Designing a nanobody against a bacterial GIY-YIG domain-containing protein

Target sequence, possibly one domain of the full protein: MDTWNVYMVRCSDSSLYTGIAMDVARRVGEHNTNDVLAARYTRARRPVTLVYQEKYDTRSEASIREYEIKQMGRKEKLMLLDAHLALK

Starting nanobody: QVQLVESGGGLVQTGGSLRLSCAASGRTSLVASMGWFRQAPGKEREFVSSIKRIGGRTFYANSVKGRFTISRDNAKNTVYLQMNSLKAEDTAVYYCAAALYWTDNYGLPEAYNYWGQGTQVTVSS

Structure prediction before any mutation:
Amino acid sequence: MDTWNVYMVRCSDSSLYTGIAMDVARRVGEHNTNDVLAARYTRARRPVTLVYQEKYDTRSEASIREYEIKQMGRKEKLMLLDAHLALK
Amino acid sequence: QVQLVESGGGLVQTGGSLRLSCAASGRTSLVASMGWFRQAPGKEREFVSSIKRIGGRTFYANSVKGRFTISRDNAKNTVYLQMNSLKAEDTAVYYCAAALYWTDNYGLPEAYNYWGQGTQVTVSS
């Protein structure tokens, strides 16, 4: 089944980076090890660790959520992380 | 950070209809989904219906499928539960709930971070 995810990684400077991917584990690996495929932001702040993952039915839905999360302040992002952790 | 206010409860005869409303305020962009639970005296709180904010996908308990419809007015941050063909066993306090994080376990009260105070629905013959 094709599922799209919104994810956040914590970077080495403790900042949070938001992205979307179908295979989050593979994408996080690319951020850490692939100098061509990693985002410039994460490449400069390695290592990054997955801290949030949220499943969506389509890329478009995941993109809407990604945009919303990117507009949040750090306090709001941490609230999402806490809610995610409480359900693991 | 998110407040939920239910309205629309009341007394109705078997076979009748009611529409419940849940207005969300505060930081509503944090919310991934909203839903309805109900609790009858002496019973555990049970899932009724939910709706994802993005995409609008809906879910229903088997006991209410075909009779209840959940919908959302995104402009008003309000979720509705249209309840038709009401039965005595639908008598309960109905609670609105909001989840910050979507999960396939949407039927569990533990998946929800904010709750309303509840509105009474009483179905009599």

The target site spans a strand (Tyr52 to Tyr56), the loop residue Asp57, and helical surfaces from Glu61 to Glu68 and Glu76 to Leu87. Numbering is sequential along each chain and follows no antibody scheme. All structures and effects of sequence changes are computed predictions, not measurements.

1. Problem: What do L100I and E110K, both in CDR3, do to the starting design? Solution: The modelled interface improves, and this mutant becomes the running best. Binder Leu100 rested on target Ala83, whereas Ile100 also reaches Met79 and Leu80 and hydrogen-bonds through its backbone to Arg65. Binder Lys110 settles against target Leu87, which the glutamate only grazed. Elsewhere, binder Lys52 and Trp102 engage the target strand, while binder Leu30 loses its backbone hydrogen bond. Fuller hydrophobic packing may explain the gain, but neither change is tested alone.

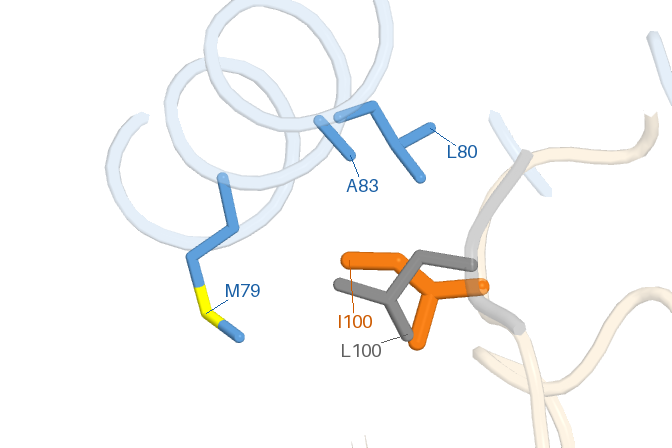
L100I near target Met79, Leu80 and Ala83, with the old side chain gray, the new one orange and target residues blue. Throughout, dashed lines are the polar contacts of just the one model drawn; the text follows the consensus of the predictions, so the two can differ.

2. Problem: How does K52R in CDR2 compare with the running best? Solution: The predicted effect is neutral, so the binder keeps Lys52. Arginine preserves the contact with target Tyr56 and adds salt bridges to Asp57 and Glu61. The cost of stripping water from these charges may offset their attraction.

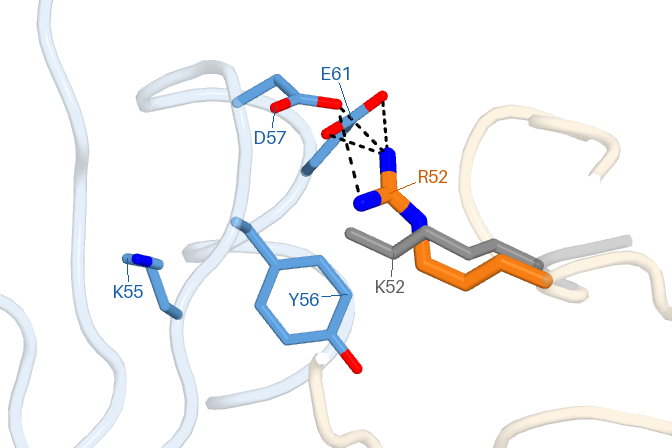
K52R beside target Lys55, Tyr56, Asp57 and Glu61.

3. Problem: What follows from S29R in CDR1 with R53E in CDR2? Solution: The mutant is predicted to bind worse and is dropped. Binder position 29 loses its backbone hydrogen bond to target Arg65 and only brushes the surface. Binder Glu53 gives up the arginine's salt bridge to target Glu68 without pairing with nearby Arg65. Either loss could be responsible.

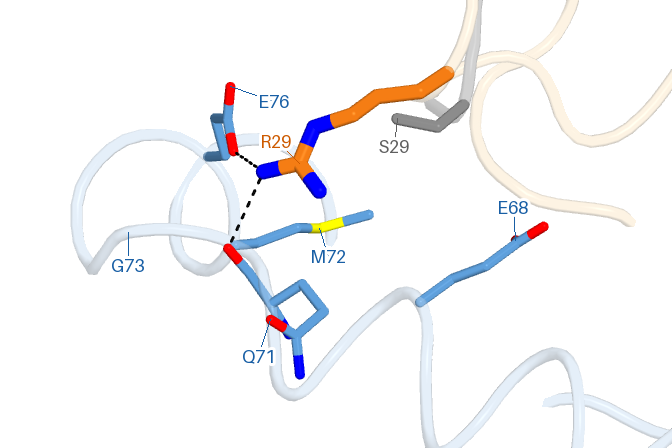
S29R near target Glu68, Gln71 and Met72.

4. Problem: Does V31Q in CDR1 make a difference? Solution: The predicted effect is positive, and Gln31 joins the running best. Neither side chain makes lasting contact with the target. Binder Ser29 and Tyr101 gain packing against target Glu68 and Ala83, respectively, while binder Leu30 loosens and Tyr101 loses a hydrogen bond. These mixed shifts do not clearly explain the gain.

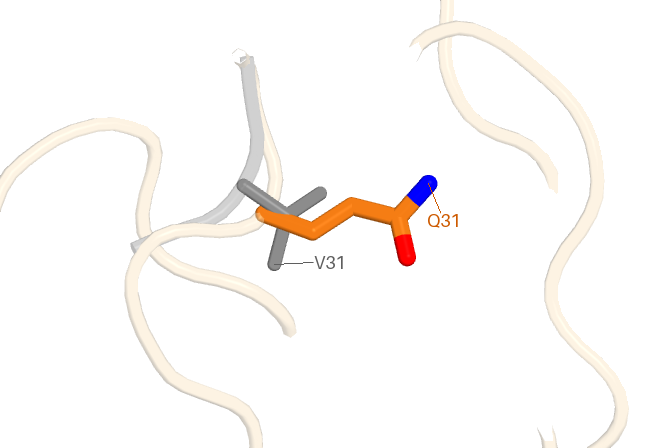
V31Q, with no target residue close enough to be drawn.

5. Problem: How do R27I in CDR1 and G55D in CDR2 fare? Solution: The modelled interface deteriorates sharply, and both are discarded. The binder can no longer be placed reliably, so its new contacts are unknown. Isoleucine cannot keep the arginine's salt bridge to target Glu76, and aspartate might repel target Glu61, which the glycine skimmed.

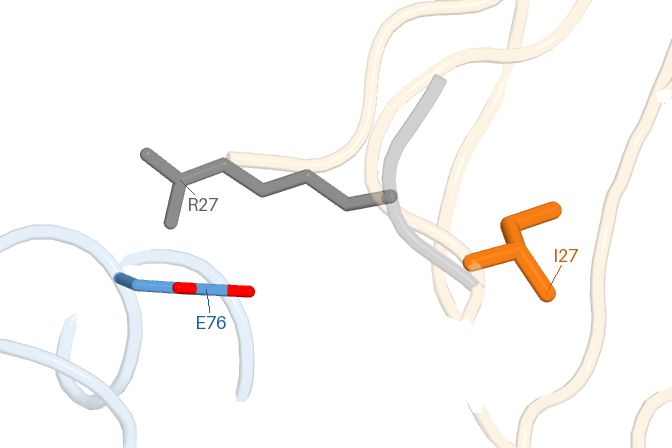
R27I beside target Glu76.

6. Problem: What happens with L30G in CDR1 and R53K in CDR2? Solution: This mutant is predicted to bind far worse and is set aside. Binder Lys53 retains the salt bridge to target Glu68, but Gly30 loses the leucine's light contacts with target Met72, Glu76 and Met79. Neighbouring binder Ser29 lets go of target Arg65 and Glu68. Glycine may loosen CDR1, although the lysine could also contribute.

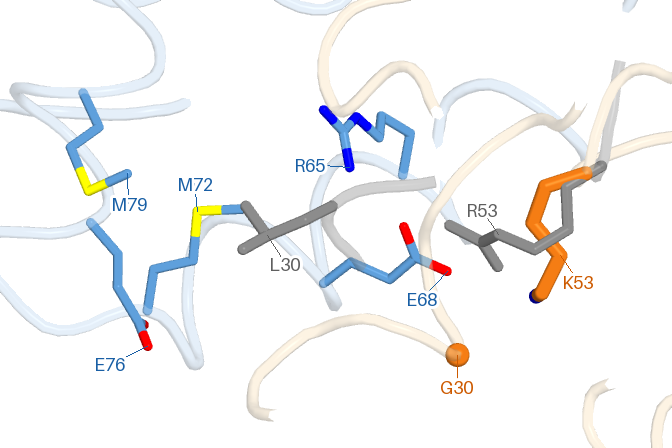
R53K and L30G with target Arg65, Glu68, Met72, Glu76 and Met79.

7. Problem: What is the effect of G55H in CDR2 with D104K in CDR3? Solution: The predicted effect is strongly negative, and the running best stands. Binder His55 lies against target Ser60 and Glu61, but binder Lys52 loses its hold on the strand. D104K removes a salt bridge to target Lys55 and substitutes a like charge, plausibly adding to the damage.

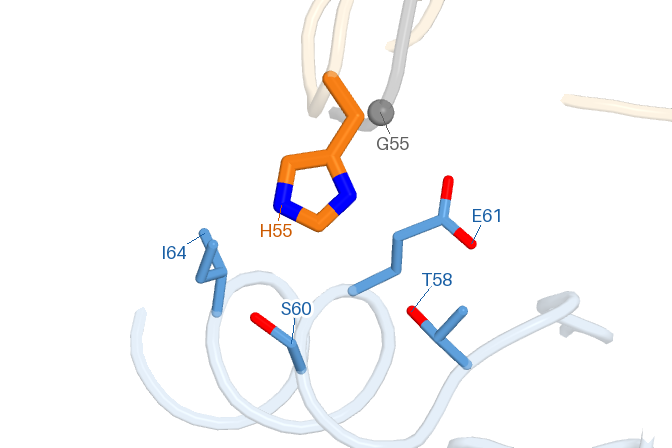
G55H near target Thr58, Ser60, Glu61 and Ile64.

8. Problem: How does the design respond to I54D in CDR2 and Y101E in CDR3? Solution: It is predicted to bind far worse, with no dependable placement, so neither is kept. Binder Ile54 nestled among target Tyr56, Glu61, Ile64 and Arg65, while binder Tyr101 covered target Tyr52, Glu54, Ala83, His84 and Leu87. Carboxylates probably suit these packed surroundings poorly because burying charge is costly.

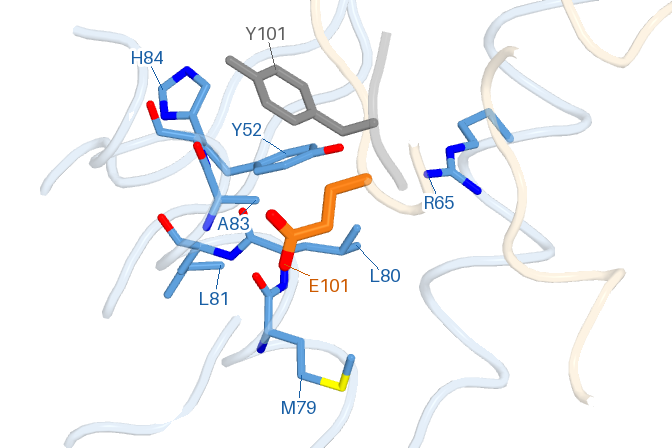
Y101E laid onto the earlier design's pose, near target Tyr52, Ala83 and His84.

9. Problem: Where do R27Y in CDR1 and D104T in CDR3 lead? Solution: The modelled interface deteriorates, and the mutant is dropped. The original side chains formed salt bridges with target Glu76 and Lys55, respectively. The tyrosine merely grazes Glu76, and the threonine finds no stable partner. Lost charge pairing is a likely cause, though each change's share is unknown.

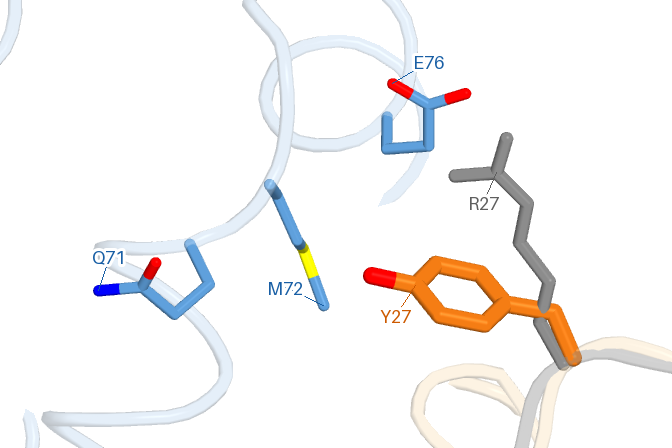
R27Y near target Gln71, Met72 and Glu76.

10. Problem: What does A32Q in CDR1 do? Solution: Its predicted effect is strongly negative, so alanine stays. Binder Ala32 sat at the edge of contact with target Glu54, Tyr56 and Arg65. Glutamine hydrogen-bonds to Tyr56 and Arg65, but binder Ser29 and Trp102 lose packing against target Glu68 and Glu54. The longer side chain may wedge the surfaces apart.

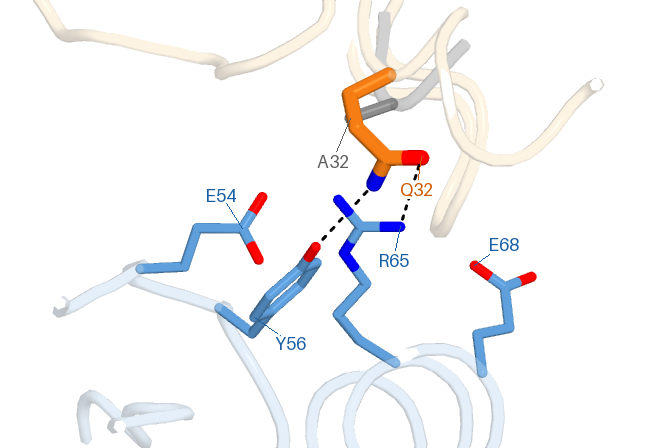
A32Q among target Glu54, Tyr56, Arg65 and Glu68.

11. Problem: How do the CDR2 changes R53S and R57E perform? Solution: The mutant is predicted to bind far worse and is discarded, its position on the target uncertain. The binder's arginines paired with target Glu68 and Asp57, respectively. Serine cannot form a salt bridge, and glutamate could repel Asp57, so a charge mismatch is plausible.

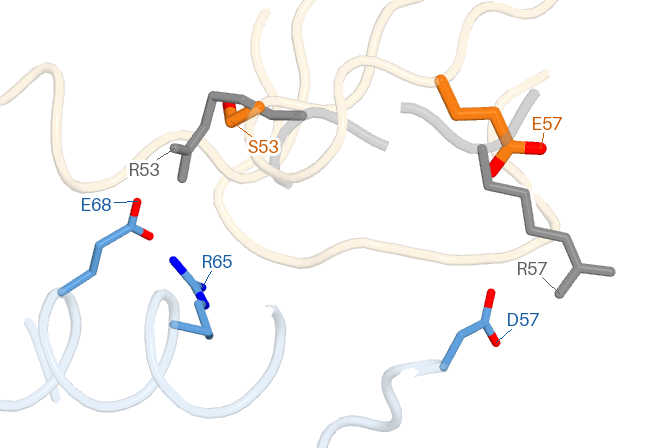
R53S and R57E with target Asp57, Arg65 and Glu68.

12. Problem: What comes of G55R in CDR2 with N113D in CDR3? Solution: The modelled interface deteriorates severely, and neither is retained. Binder Gly55 and Asn113 made only glancing contact with target Glu61 and Ala83, respectively. No trustworthy arrangement emerges for the mutant, so contacts cannot explain the result.

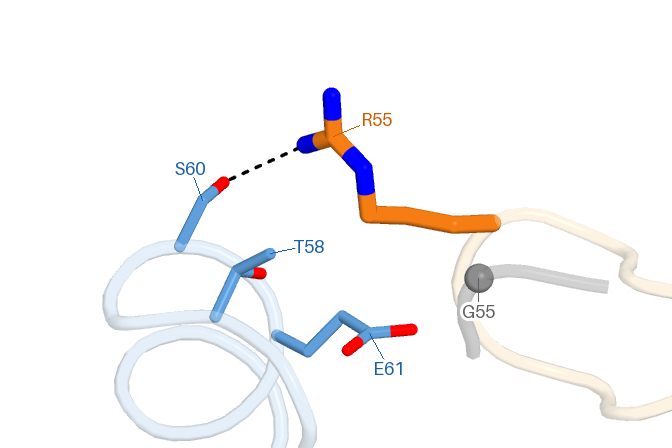
G55R near target Thr58, Ser60 and Glu61.

13. Problem: What if CDR3 takes W102R and D104L? Solution: The predicted effect is strongly negative, leaving the running best unchanged. Binder Trp102 lay along target Glu54 and Lys55, with a backbone hydrogen bond to Glu54, and binder Asp104 paired with that lysine. The mutant's placement is unreliable, but losing both the aromatic surface and the negative charge probably weakens its hold on the strand.

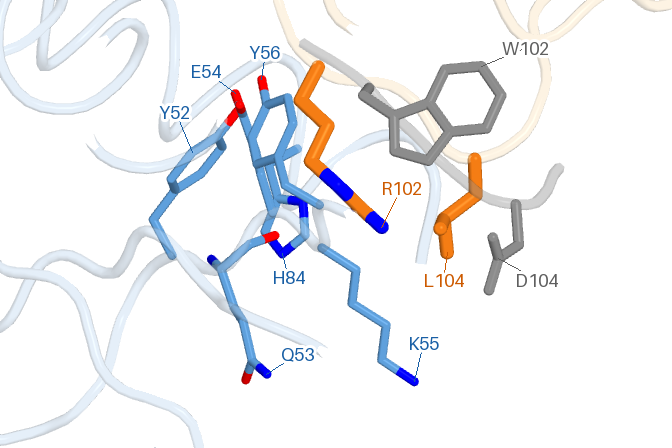
W102R and D104L beside target Tyr52 through Tyr56 and His84.

14. Problem: How does G55N in CDR2 fare alone? Solution: It is predicted to bind far worse, so glycine stays. Asparagine turns a faint contact with target Glu61 into packing and a hydrogen bond, while binder Trp102 loses packing against target Lys55. These contacts hardly account for so large a decline. The loop may need a backbone shape or close clearance that glycine allows.

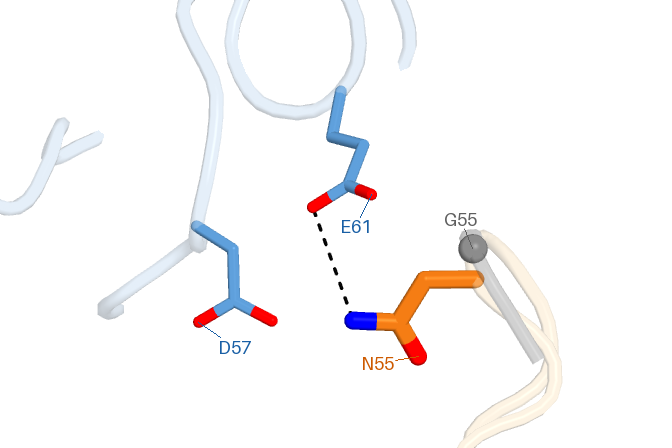
G55N near target Asp57 and Glu61.

15. Problem: What results from S29P in CDR1 and T103S in CDR3? Solution: The mutant is predicted to bind better and becomes the running best. Binder Pro29 keeps the serine's backbone hydrogen bond to target Arg65 and its packing against Glu68. Binder Ser103 touches target Leu87 less than threonine did, and binder Tyr101 regains a hydrogen bond to the backbone of target Gln53. Proline may steady CDR1, but neither change can be credited separately.

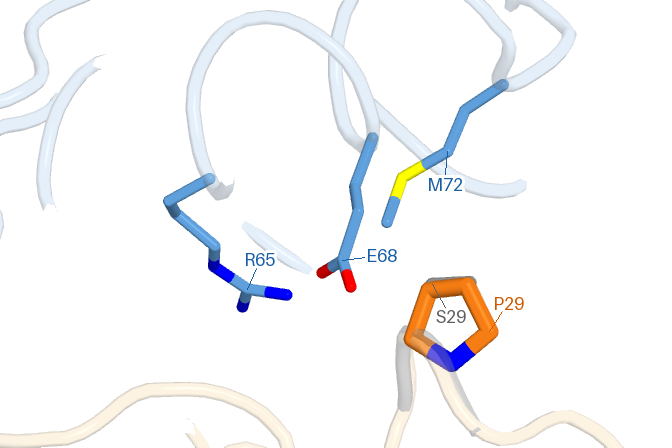
S29P beside target Arg65, Glu68 and Met72.

16. Problem: How do R27S in CDR1 and G55K in CDR2 affect the design? Solution: The modelled interface deteriorates greatly, and both are dropped. Binder Ser27 offers target Glu76 a hydrogen bond in place of a salt bridge. The new lysine leans on target Glu61, while binder Lys52 and Tyr101 lose hydrogen bonds to the strand. This fits a need for glycine, perhaps compounded by the lost charge pair.

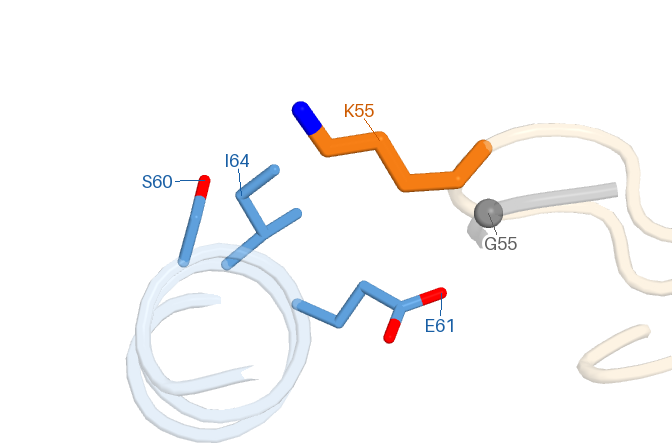
G55K near target Ser60, Glu61 and Ile64.

17. Problem: What is the outcome of L30F in CDR1 with Y101W in CDR3? Solution: The predicted effect is strongly negative, and the running best stands. Binder Phe30 meets target Met72 more fully than leucine did. Binder Trp101 keeps the tyrosine's packing partners but loses its hydrogen bond to the backbone of target Gln53. That loss, or the bulk of either ring, may be responsible.

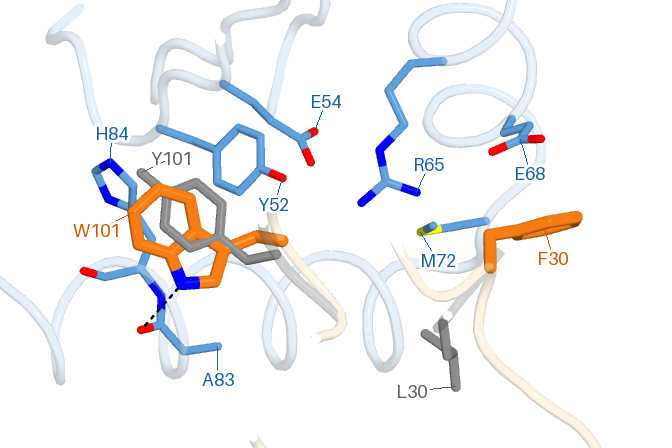
Y101W and L30F with target Tyr52, Glu54, Met72, Ala83 and His84.

The best design overall is mutant 15, which carries S29P, V31Q, L100I, T103S and E110K. It is predicted to bind far better than the start, with a confidently modelled interface.

Final sequence: QVQLVESGGGLVQTGGSLRLSCAASGRTPLQASMGWFRQAPGKEREFVSSIKRIGGRTFYANSVKGRFTISRDNAKNTVYLQMNSLKAEDTAVYYCAAAIYWSDNYGLPKAYNYWGQGTQVTVSS

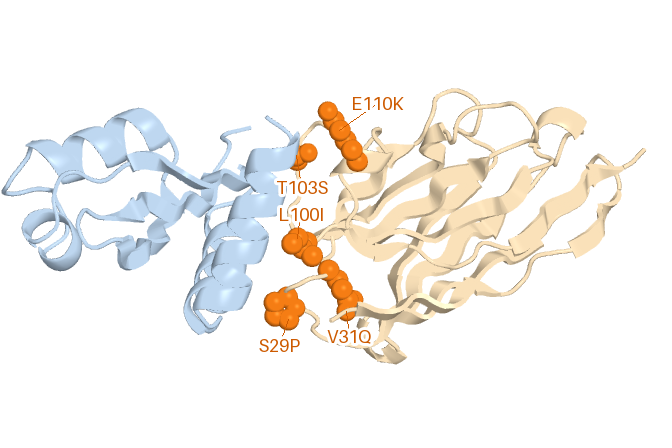
The final complex, with the target pale blue, the binder pale orange and side chains that differ from the start as orange spheres.

Against this target, the predictions favor a binder with fitted hydrophobic and aromatic side chains. Its Ile54 sits by target Tyr56 and Ile64, its Ile100 on Met79, Leu80 and Ala83, its Tyr101 between strand and helix, and its Trp102 along the strand. Complementary charges surround them: binder Arg27, Arg53, Arg57 and Asp104 pair with target Glu76, Glu68, Asp57 and Lys55, respectively. The favored binder also has Pro29 against target Glu68, Lys110 against target Leu87 and Gln31 out of direct contact, while lysine and arginine serve about equally at position 52. Most of these preferences rest on paired changes, so individual contributions remain uncertain.

The predictions argue against removing those salt bridges, putting charges in place of the central packing residues, replacing binder Gly55, or enlarging binder Ala32 to glutamine. They favor preserving the fit of the loops over adding hydrogen bonds that disturb it.